Scientist: How does a small protein hold on to a surface crowded with lysines, which are charged at the tip but greasy along the stem? That is the problem at this site on cytochrome c from an Armatimonadota bacterium.

The target sequence is: MKMNRWIETTGLTMLLAATVFLAGGPQPATAAPSADVKAVYGKECKKCHGWDGKGQTAMGKKNKLQDWSSAAYQKKASDDKILKVILEGYKDPADPKRKMDGYKGEITEAQAKDLVKVVRAYGTAPGPFPGEK

The starting 90-residue minibinder is: SKEEIDLMREAVDDPHFNNKDFVDLVEEEELEKLEKEDPEVAGDAKELKELRKQAKDRLDKGDKDEAKNKALERRIRRVMRRVLRKLKRQ

Here is the predicted structure of the unmutated complex.
Amino acid sequence: MKMNRWIETTGLTMLLAATVFLAGGPQPATAAPSADVKAVYGKECKKCHGWDGKGQTAMGKKNKLQDWSSAAYQKKASDDKILKVILEGYKDPADPKRKMDGYKGEITEAQAKDLVKVVRAYGTAPGPFPGEK
Amino acid sequence: SKEEIDLMREAVDDPHFNNKDFVDLVEEEELEKLEKEDPEVAGDAKELKELRKQAKDRLDKGDKDEAKNKALERRIRRVMRRVLRKLKRQ
């Protein structure tokens, strides 16, 4: 007999939940990567890719690394591909000097996913490290 | 060569440059070339060749003795600094 009040209350709850889901879709504005992921980057990535992610270190040039700050790289690379390269490594079959060791077993999967965000952030917030001057 | 000099310069400044990096990025042939081409650093190049062999042997054996690995890394870095210092004087 009073079923409409329950439906209206449920509908309001569903609207609030839907709003939360829609708002949750966009992530908060990207802040500078956490100190933990920067420490992992400095330990494992910086020697070849550089703090600026351009791969213009002597080690990066020897491995012919891509410039992460370039629009061409960012358009070409998918998040899943970046994650796979971080965990499993990369070897160009046409050029043995274009390679990178995988980090599976040396970093956690959560750390690898944070590094994907760092690689992406070079395209949107370039600098000596994403979001830094 | 200039590429190897730049690599050594970056290596000595990076506290995370390790034995695997040395073996992977510094080829024995480049050390042999340095040994033959520059008399002032020939002894150092020969020492780097020996240190590369030690680093590779420890990596191949999976030796995880942190104290011994760090001591080898420090020695490698010290010899690289000496090479860079001698080359700067030229």

Colleague: All structures and binding effects here are computational predictions, with no experimental measurements behind them. The target offers K43, K47, C48, A58, M59, K62 and N63 in helices, and T57, K97, R98, K99 and D101 in loops.

Scientist: The first trial makes two substitutions in the binder, E10L and D14W. Are they likely to strengthen binding?

Colleague: No, they probably weaken it. E10, in the binder's first helix, rests against target T57 and A58 and hydrogen-bonds to the backbone of A58 and M59. Loop residue D14 only grazes target K46 and K47. The variant cannot be placed reliably. Leucine cannot make those hydrogen bonds, but the bulky tryptophan may also contribute.

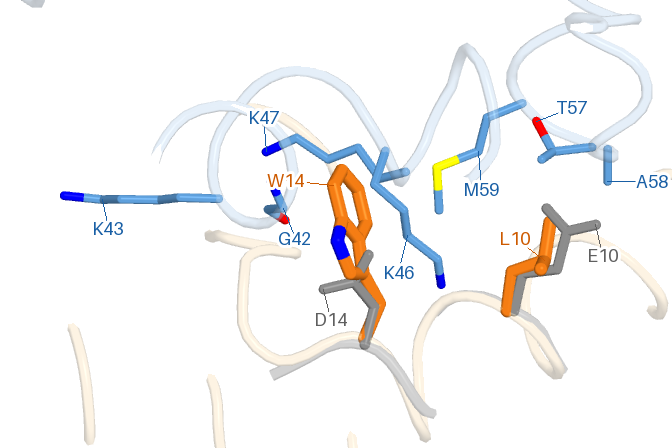
E10L and D14W laid onto the earlier pose near target K46, K47, T57, A58 and M59, with old side chains gray, new ones orange and target residues blue. Dashes in these pictures mark polar contacts in a single prediction; the text follows the consensus of the predictions, so the two can differ.

Scientist: Would swapping the running best for an N18L, L25R variant improve predicted binding?

Colleague: No, it is a setback. Binder loop residue N18 just brushes target K47. L25, in the second helix, lies against target M59, and its backbone hydrogen-bonds to K62. The variant has no dependable pose. Arginine may be unwelcome between a methionine and a lysine, though the two substitutions cannot be separated.

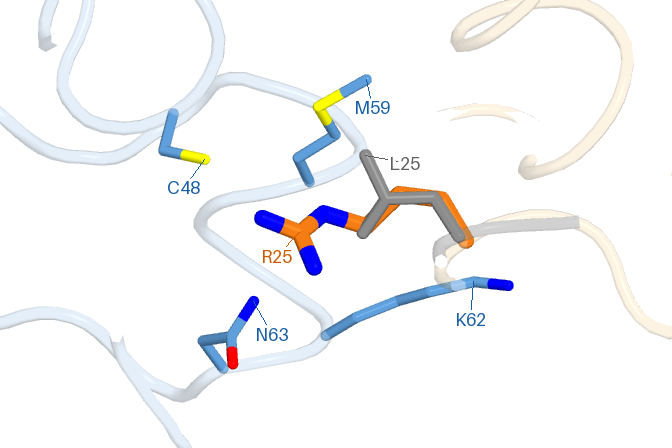
L25R beside target C48, M59, K62 and N63.

Scientist: Is D21L a predicted gain, a loss or neutral?

Colleague: A loss. D21, in the binder's second helix, sits against target K47 and forms a salt bridge with it. With leucine, the binding mode becomes uncertain. I infer that a greasy contact cannot replace the charge pair.

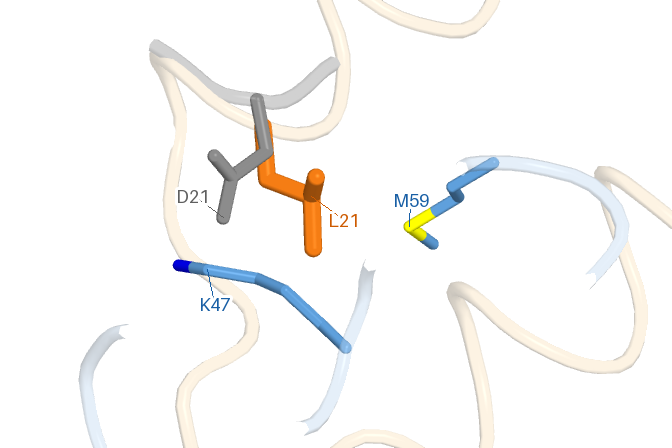
D21L laid onto the earlier pose near target K47 and M59.

Scientist: Could N18D with A67E cost the binder some of its grip?

Colleague: No, the modelled grip stays about as before. Position 18 gives up its faint touch on target K47, and position 67, in the fifth helix, has no stable target contact either way. Binder E10 also loses its bond to the M59 backbone. Extra negative charge seems to achieve little without a partner.

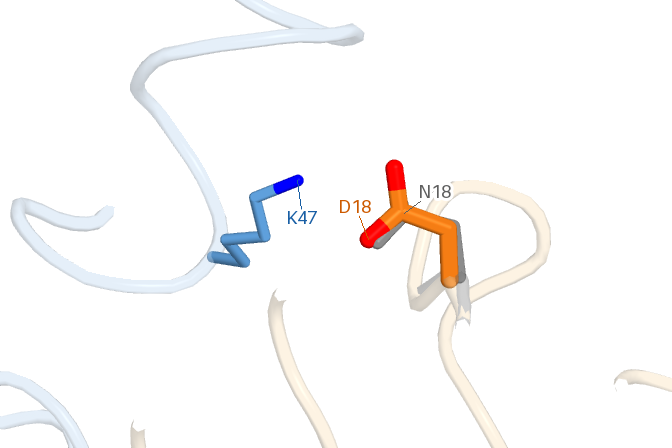
N18D near target K47.

Scientist: Does the E27W variant retain less predicted affinity than the running best?

Colleague: No, it holds far more and becomes the running best. Binder loop residue E27 has no lasting target contact, whereas tryptophan lies against target K62 and K97, plausibly using its broad ring to cover their hydrocarbon stems. In the binder's third helix, E29 gains a salt bridge to K97 and E30 gains one to K62. That apparently outweighs losing the bridge from binder E4 to K62 and the hydrogen bonds from binder E10 to M59 and H16 to K47.

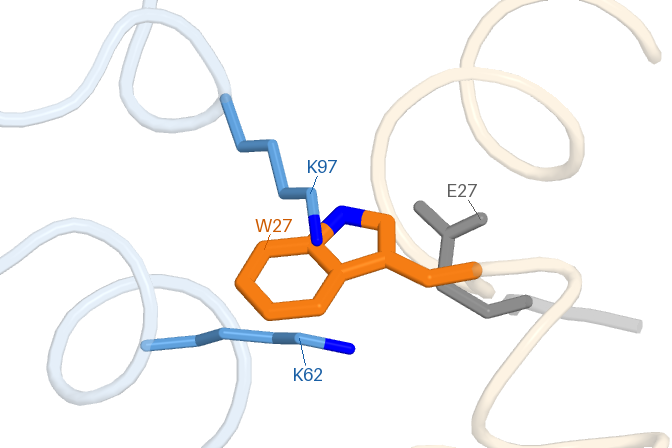
E27W with target K62 and K97.

Scientist: Suppose I claim that an E10H, E29A, E30M variant and the running best bind about equally. True or false?

Colleague: False; it is predicted to bind far worse. It removes the carboxylates that meet the target's A58 backbone, K97 and K62, and no trustworthy pose remains. Any of the three losses could matter.

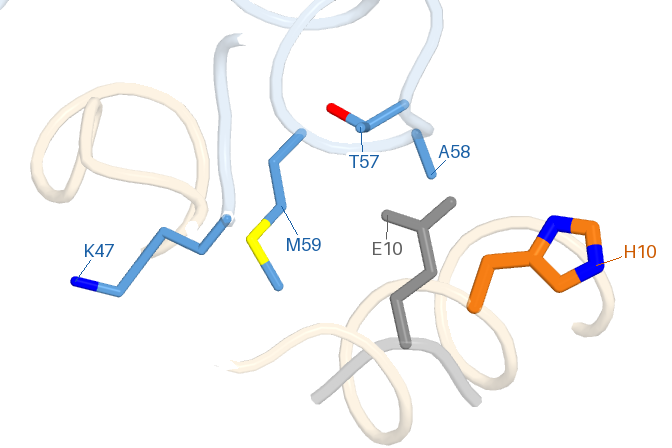
E10H laid onto the earlier pose near target K47, T57, A58 and M59.

Scientist: Is A11R likely to strengthen binding?

Colleague: No, it probably weakens it greatly. A11, in the binder's first helix, makes only a glancing contact with target M59, yet arginine there leaves the complex poorly defined. A long, positive side chain may lack room, or be repelled by nearby lysines.

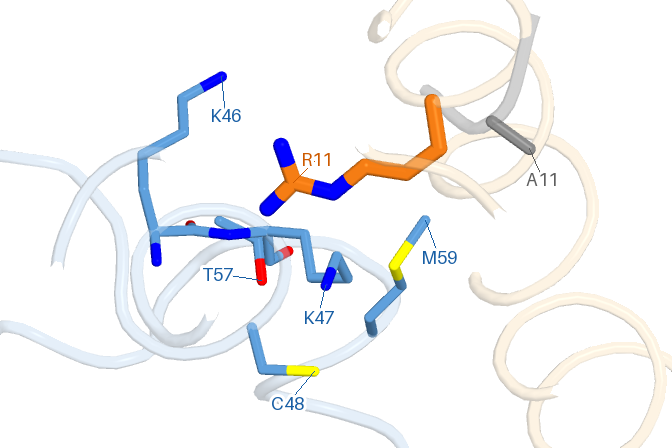
A11R laid onto the earlier pose near target K46, K47, C48, T57 and M59.

Scientist: Would trading the running best for its L25Y variant be a predicted improvement?

Colleague: No, it is a lateral change. Tyrosine keeps leucine's contact with target M59 and backbone bond to K62, reaches C48 and N63, and hydrogen-bonds to N63. Binder L7 picks up target A58 and K62, while K62's salt bridge passes from binder E30 to E4. The added contacts bring no clear benefit, so leucine stays.

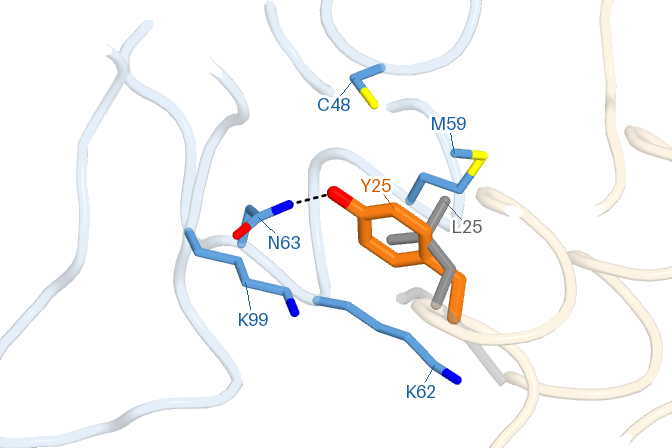
L25Y among target C48, M59, K62, N63 and K99.

Scientist: How would you label E10Q, E29S and E30T together: gain, loss or neutral?

Colleague: A large predicted loss, with no reliable placement. These side chains can all hydrogen-bond, but serine and threonine are short and cannot form salt bridges with target K97 and K62. Glutamine may also suit the A58 backbone less well. Polarity alone seems insufficient for this trio.

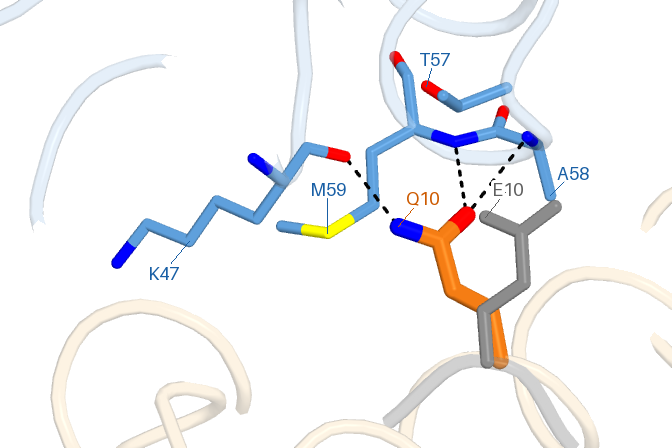
E10Q near target K47, T57, A58 and M59.

Scientist: Could F17A loosen the binder's hold?

Colleague: Yes, the computed hold loosens sharply. F17 reaches from a binder loop to target M59, and with alanine the pose becomes doubtful. Aromatic rings pair well with methionine, and a methyl group presumably leaves a gap.

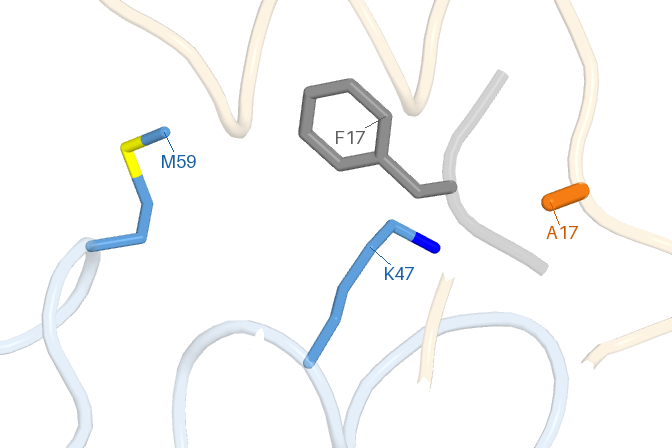
F17A near target K47 and M59.

Scientist: Is an L7H, D21N, E30D variant expected to retain less affinity than the running best?

Colleague: Yes, far less. L7, in the binder's first helix, touches target M59, while D21 and E30 pair with target K47 and K62. The substitutions make the first more polar, neutralize the second and shorten the third. No convincing pose survives, and no single cause can be picked out.

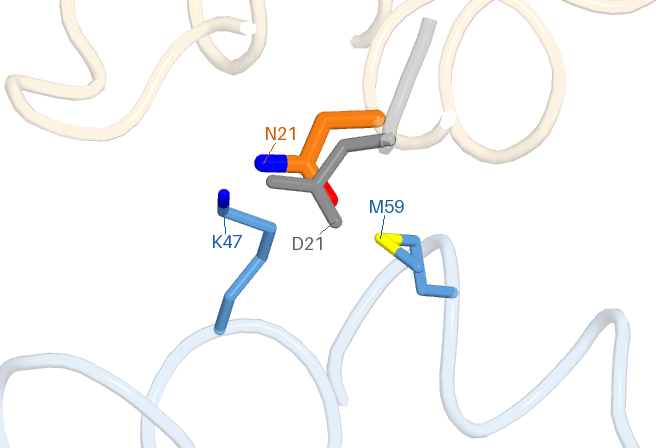
D21N near target K47 and M59.

Scientist: True or false: an E73W, R77K variant binds about as well as the running best?

Colleague: False; it is predicted to bind better and becomes the running best. Both positions are in the binder's fifth helix, with no persistent target contact before or after. Elsewhere, binder L7 gains contact with target A58, F17 with K47 and L25 with C48, while binder K20 stops resting against D101. The effect may be indirect, through the binder's fold, and neither substitution can be credited alone.

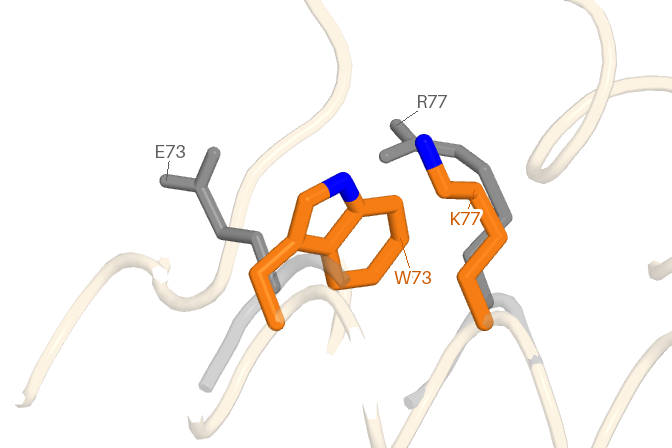
E73W and R77K, with no target residue close enough to draw.

Scientist: Is E10L on its own likely to strengthen binding?

Colleague: No, it probably weakens it severely, and the binder no longer settles into a clear pose. This isolates position 10, where glutamate meets target T57 and A58. Leucine could offer nonpolar contact, so the missing hydrogen bond to the A58 backbone is a likely cause.

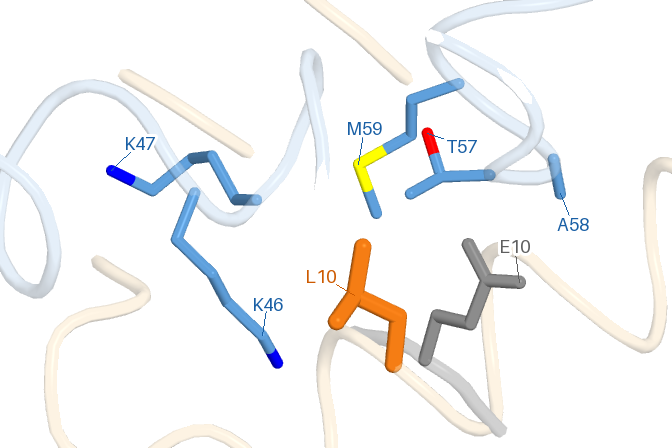
E10L laid onto the earlier pose near target K46, K47, T57, A58 and M59.

Scientist: Would a K2N, E4D, D24H variant improve on the running best?

Colleague: No, it is a major predicted setback. Positions 2 and 4, in the first helix, make no steady contact in either design. Binder D24, in the second helix, bridges to target K99 despite sitting near the like-charged D101, whereas histidine merely leans on K99. Binder L25, W27 and E29 also lose close contact with target C48, R98 and K97, respectively. The lost bridge is a plausible cause, but it is not isolated.

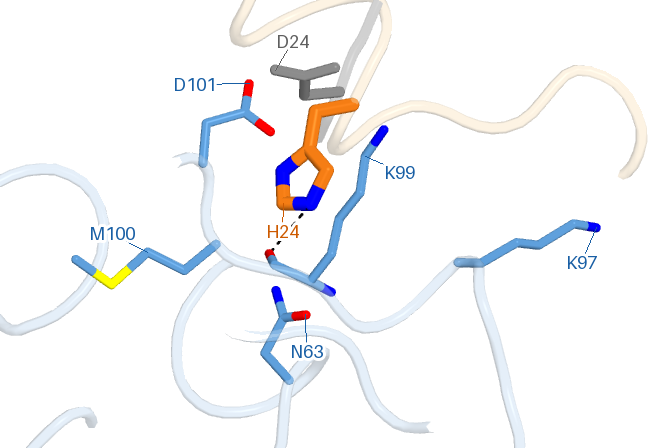
D24H among target N63, K97, K99, M100 and D101.

Scientist: Gain, loss or neutral for K2N, E3K and E37D?

Colleague: A predicted gain, and all three carry forward into the running best. These positions, in the binder's first and third helices, do not engage the target before or after, so the contacts leave the result unexplained.

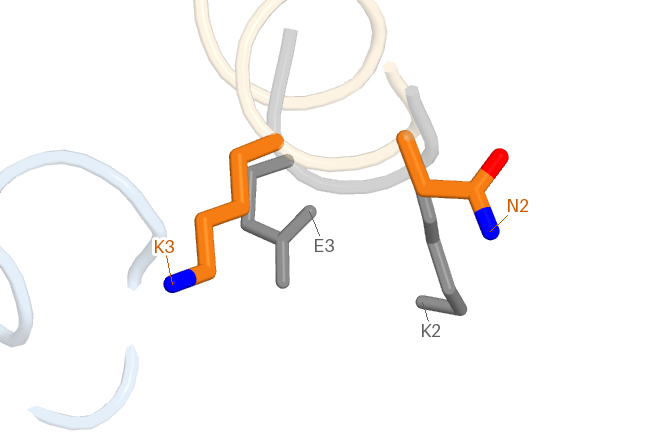
E3K and K2N, with no target residue close enough to draw.

Scientist: Could E10R, F17M and E30D together cost the binder some grip?

Colleague: Yes, a great deal in the prediction, and the pose becomes unreliable. They reverse the charge facing the target's A58 backbone, remove the ring against K47 and M59, and shorten the acid that reaches K62. Their separate shares are unknown.

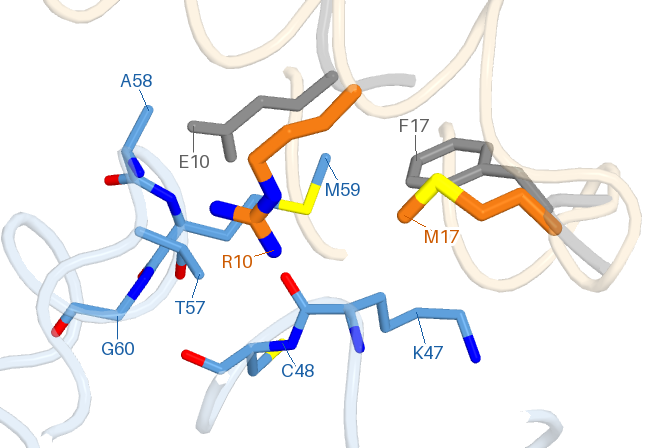
E10R and F17M laid onto the earlier pose near target K47, C48, T57, A58, M59 and G60.

Scientist: Does L25Y, made on the present running best, leave it with less predicted affinity?

Colleague: Yes, it retains less. Tyrosine keeps target M59 and the backbone bond to K62 and again hydrogen-bonds to N63, but lacks the C48 contact that leucine now makes. Binder D21 gains contact with target M59, while W27 loses R98. Tyrosine's effect seems to depend on the surrounding fit, and it helps in neither setting.

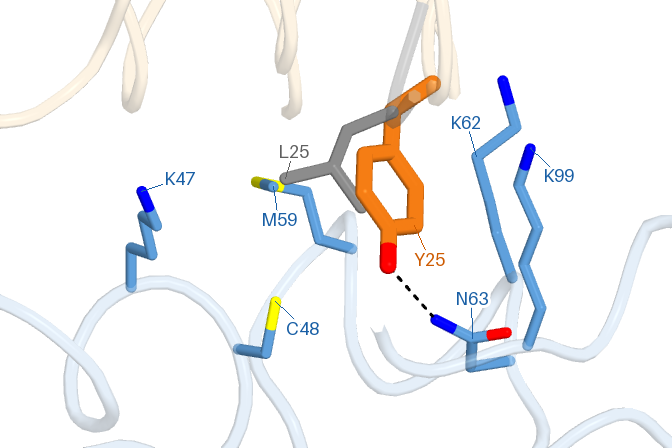
L25Y among target K47, C48, M59, K62, N63 and K99.

Scientist: Which design is best overall?

Colleague: The one carrying K2N, E3K, E27W, E37D, E73W and R77K. It is predicted to bind far better than the start, with a confidently modelled interface.

Its sequence is: SNKEIDLMREAVDDPHFNNKDFVDLVWEEELEKLEKDDPEVAGDAKELKELRKQAKDRLDKGDKDEAKNKALWRRIKRVMRRVLRKLKRQ

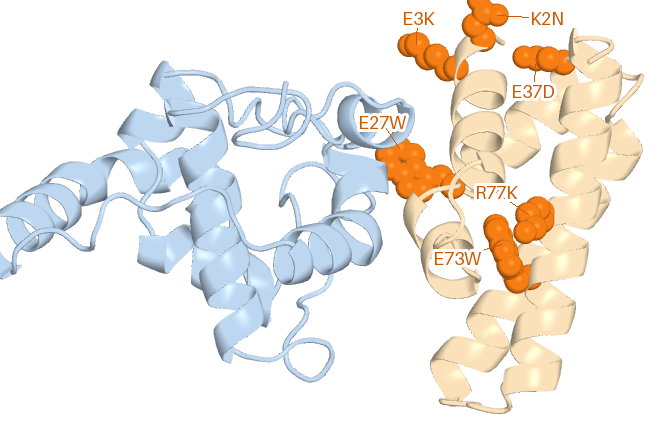
The final complex, with the target pale blue, the binder pale orange and side chains that differ from the start as orange spheres.

Scientist: So what does this target want from a binder?

Colleague: The predictions favor nonpolar cover for target M59 from binder L7, F17 and L25, and a tryptophan at 27 against target K62, K97 and R98. They favor glutamate at 10 for the A58 backbone, and acids that meet particular lysines: binder D21 with K47, D24 with K99, E29 with K97 and E30 with K62. Binder K20 supplies the opposite pairing, with target D101. Single substitutions support E10, F17, D21 and W27 most directly, while the evidence for D24, E29 and E30 comes from combinations. The predictions argue against leucine at 10 or 21, alanine at 17, arginine at 11 and tyrosine at 25.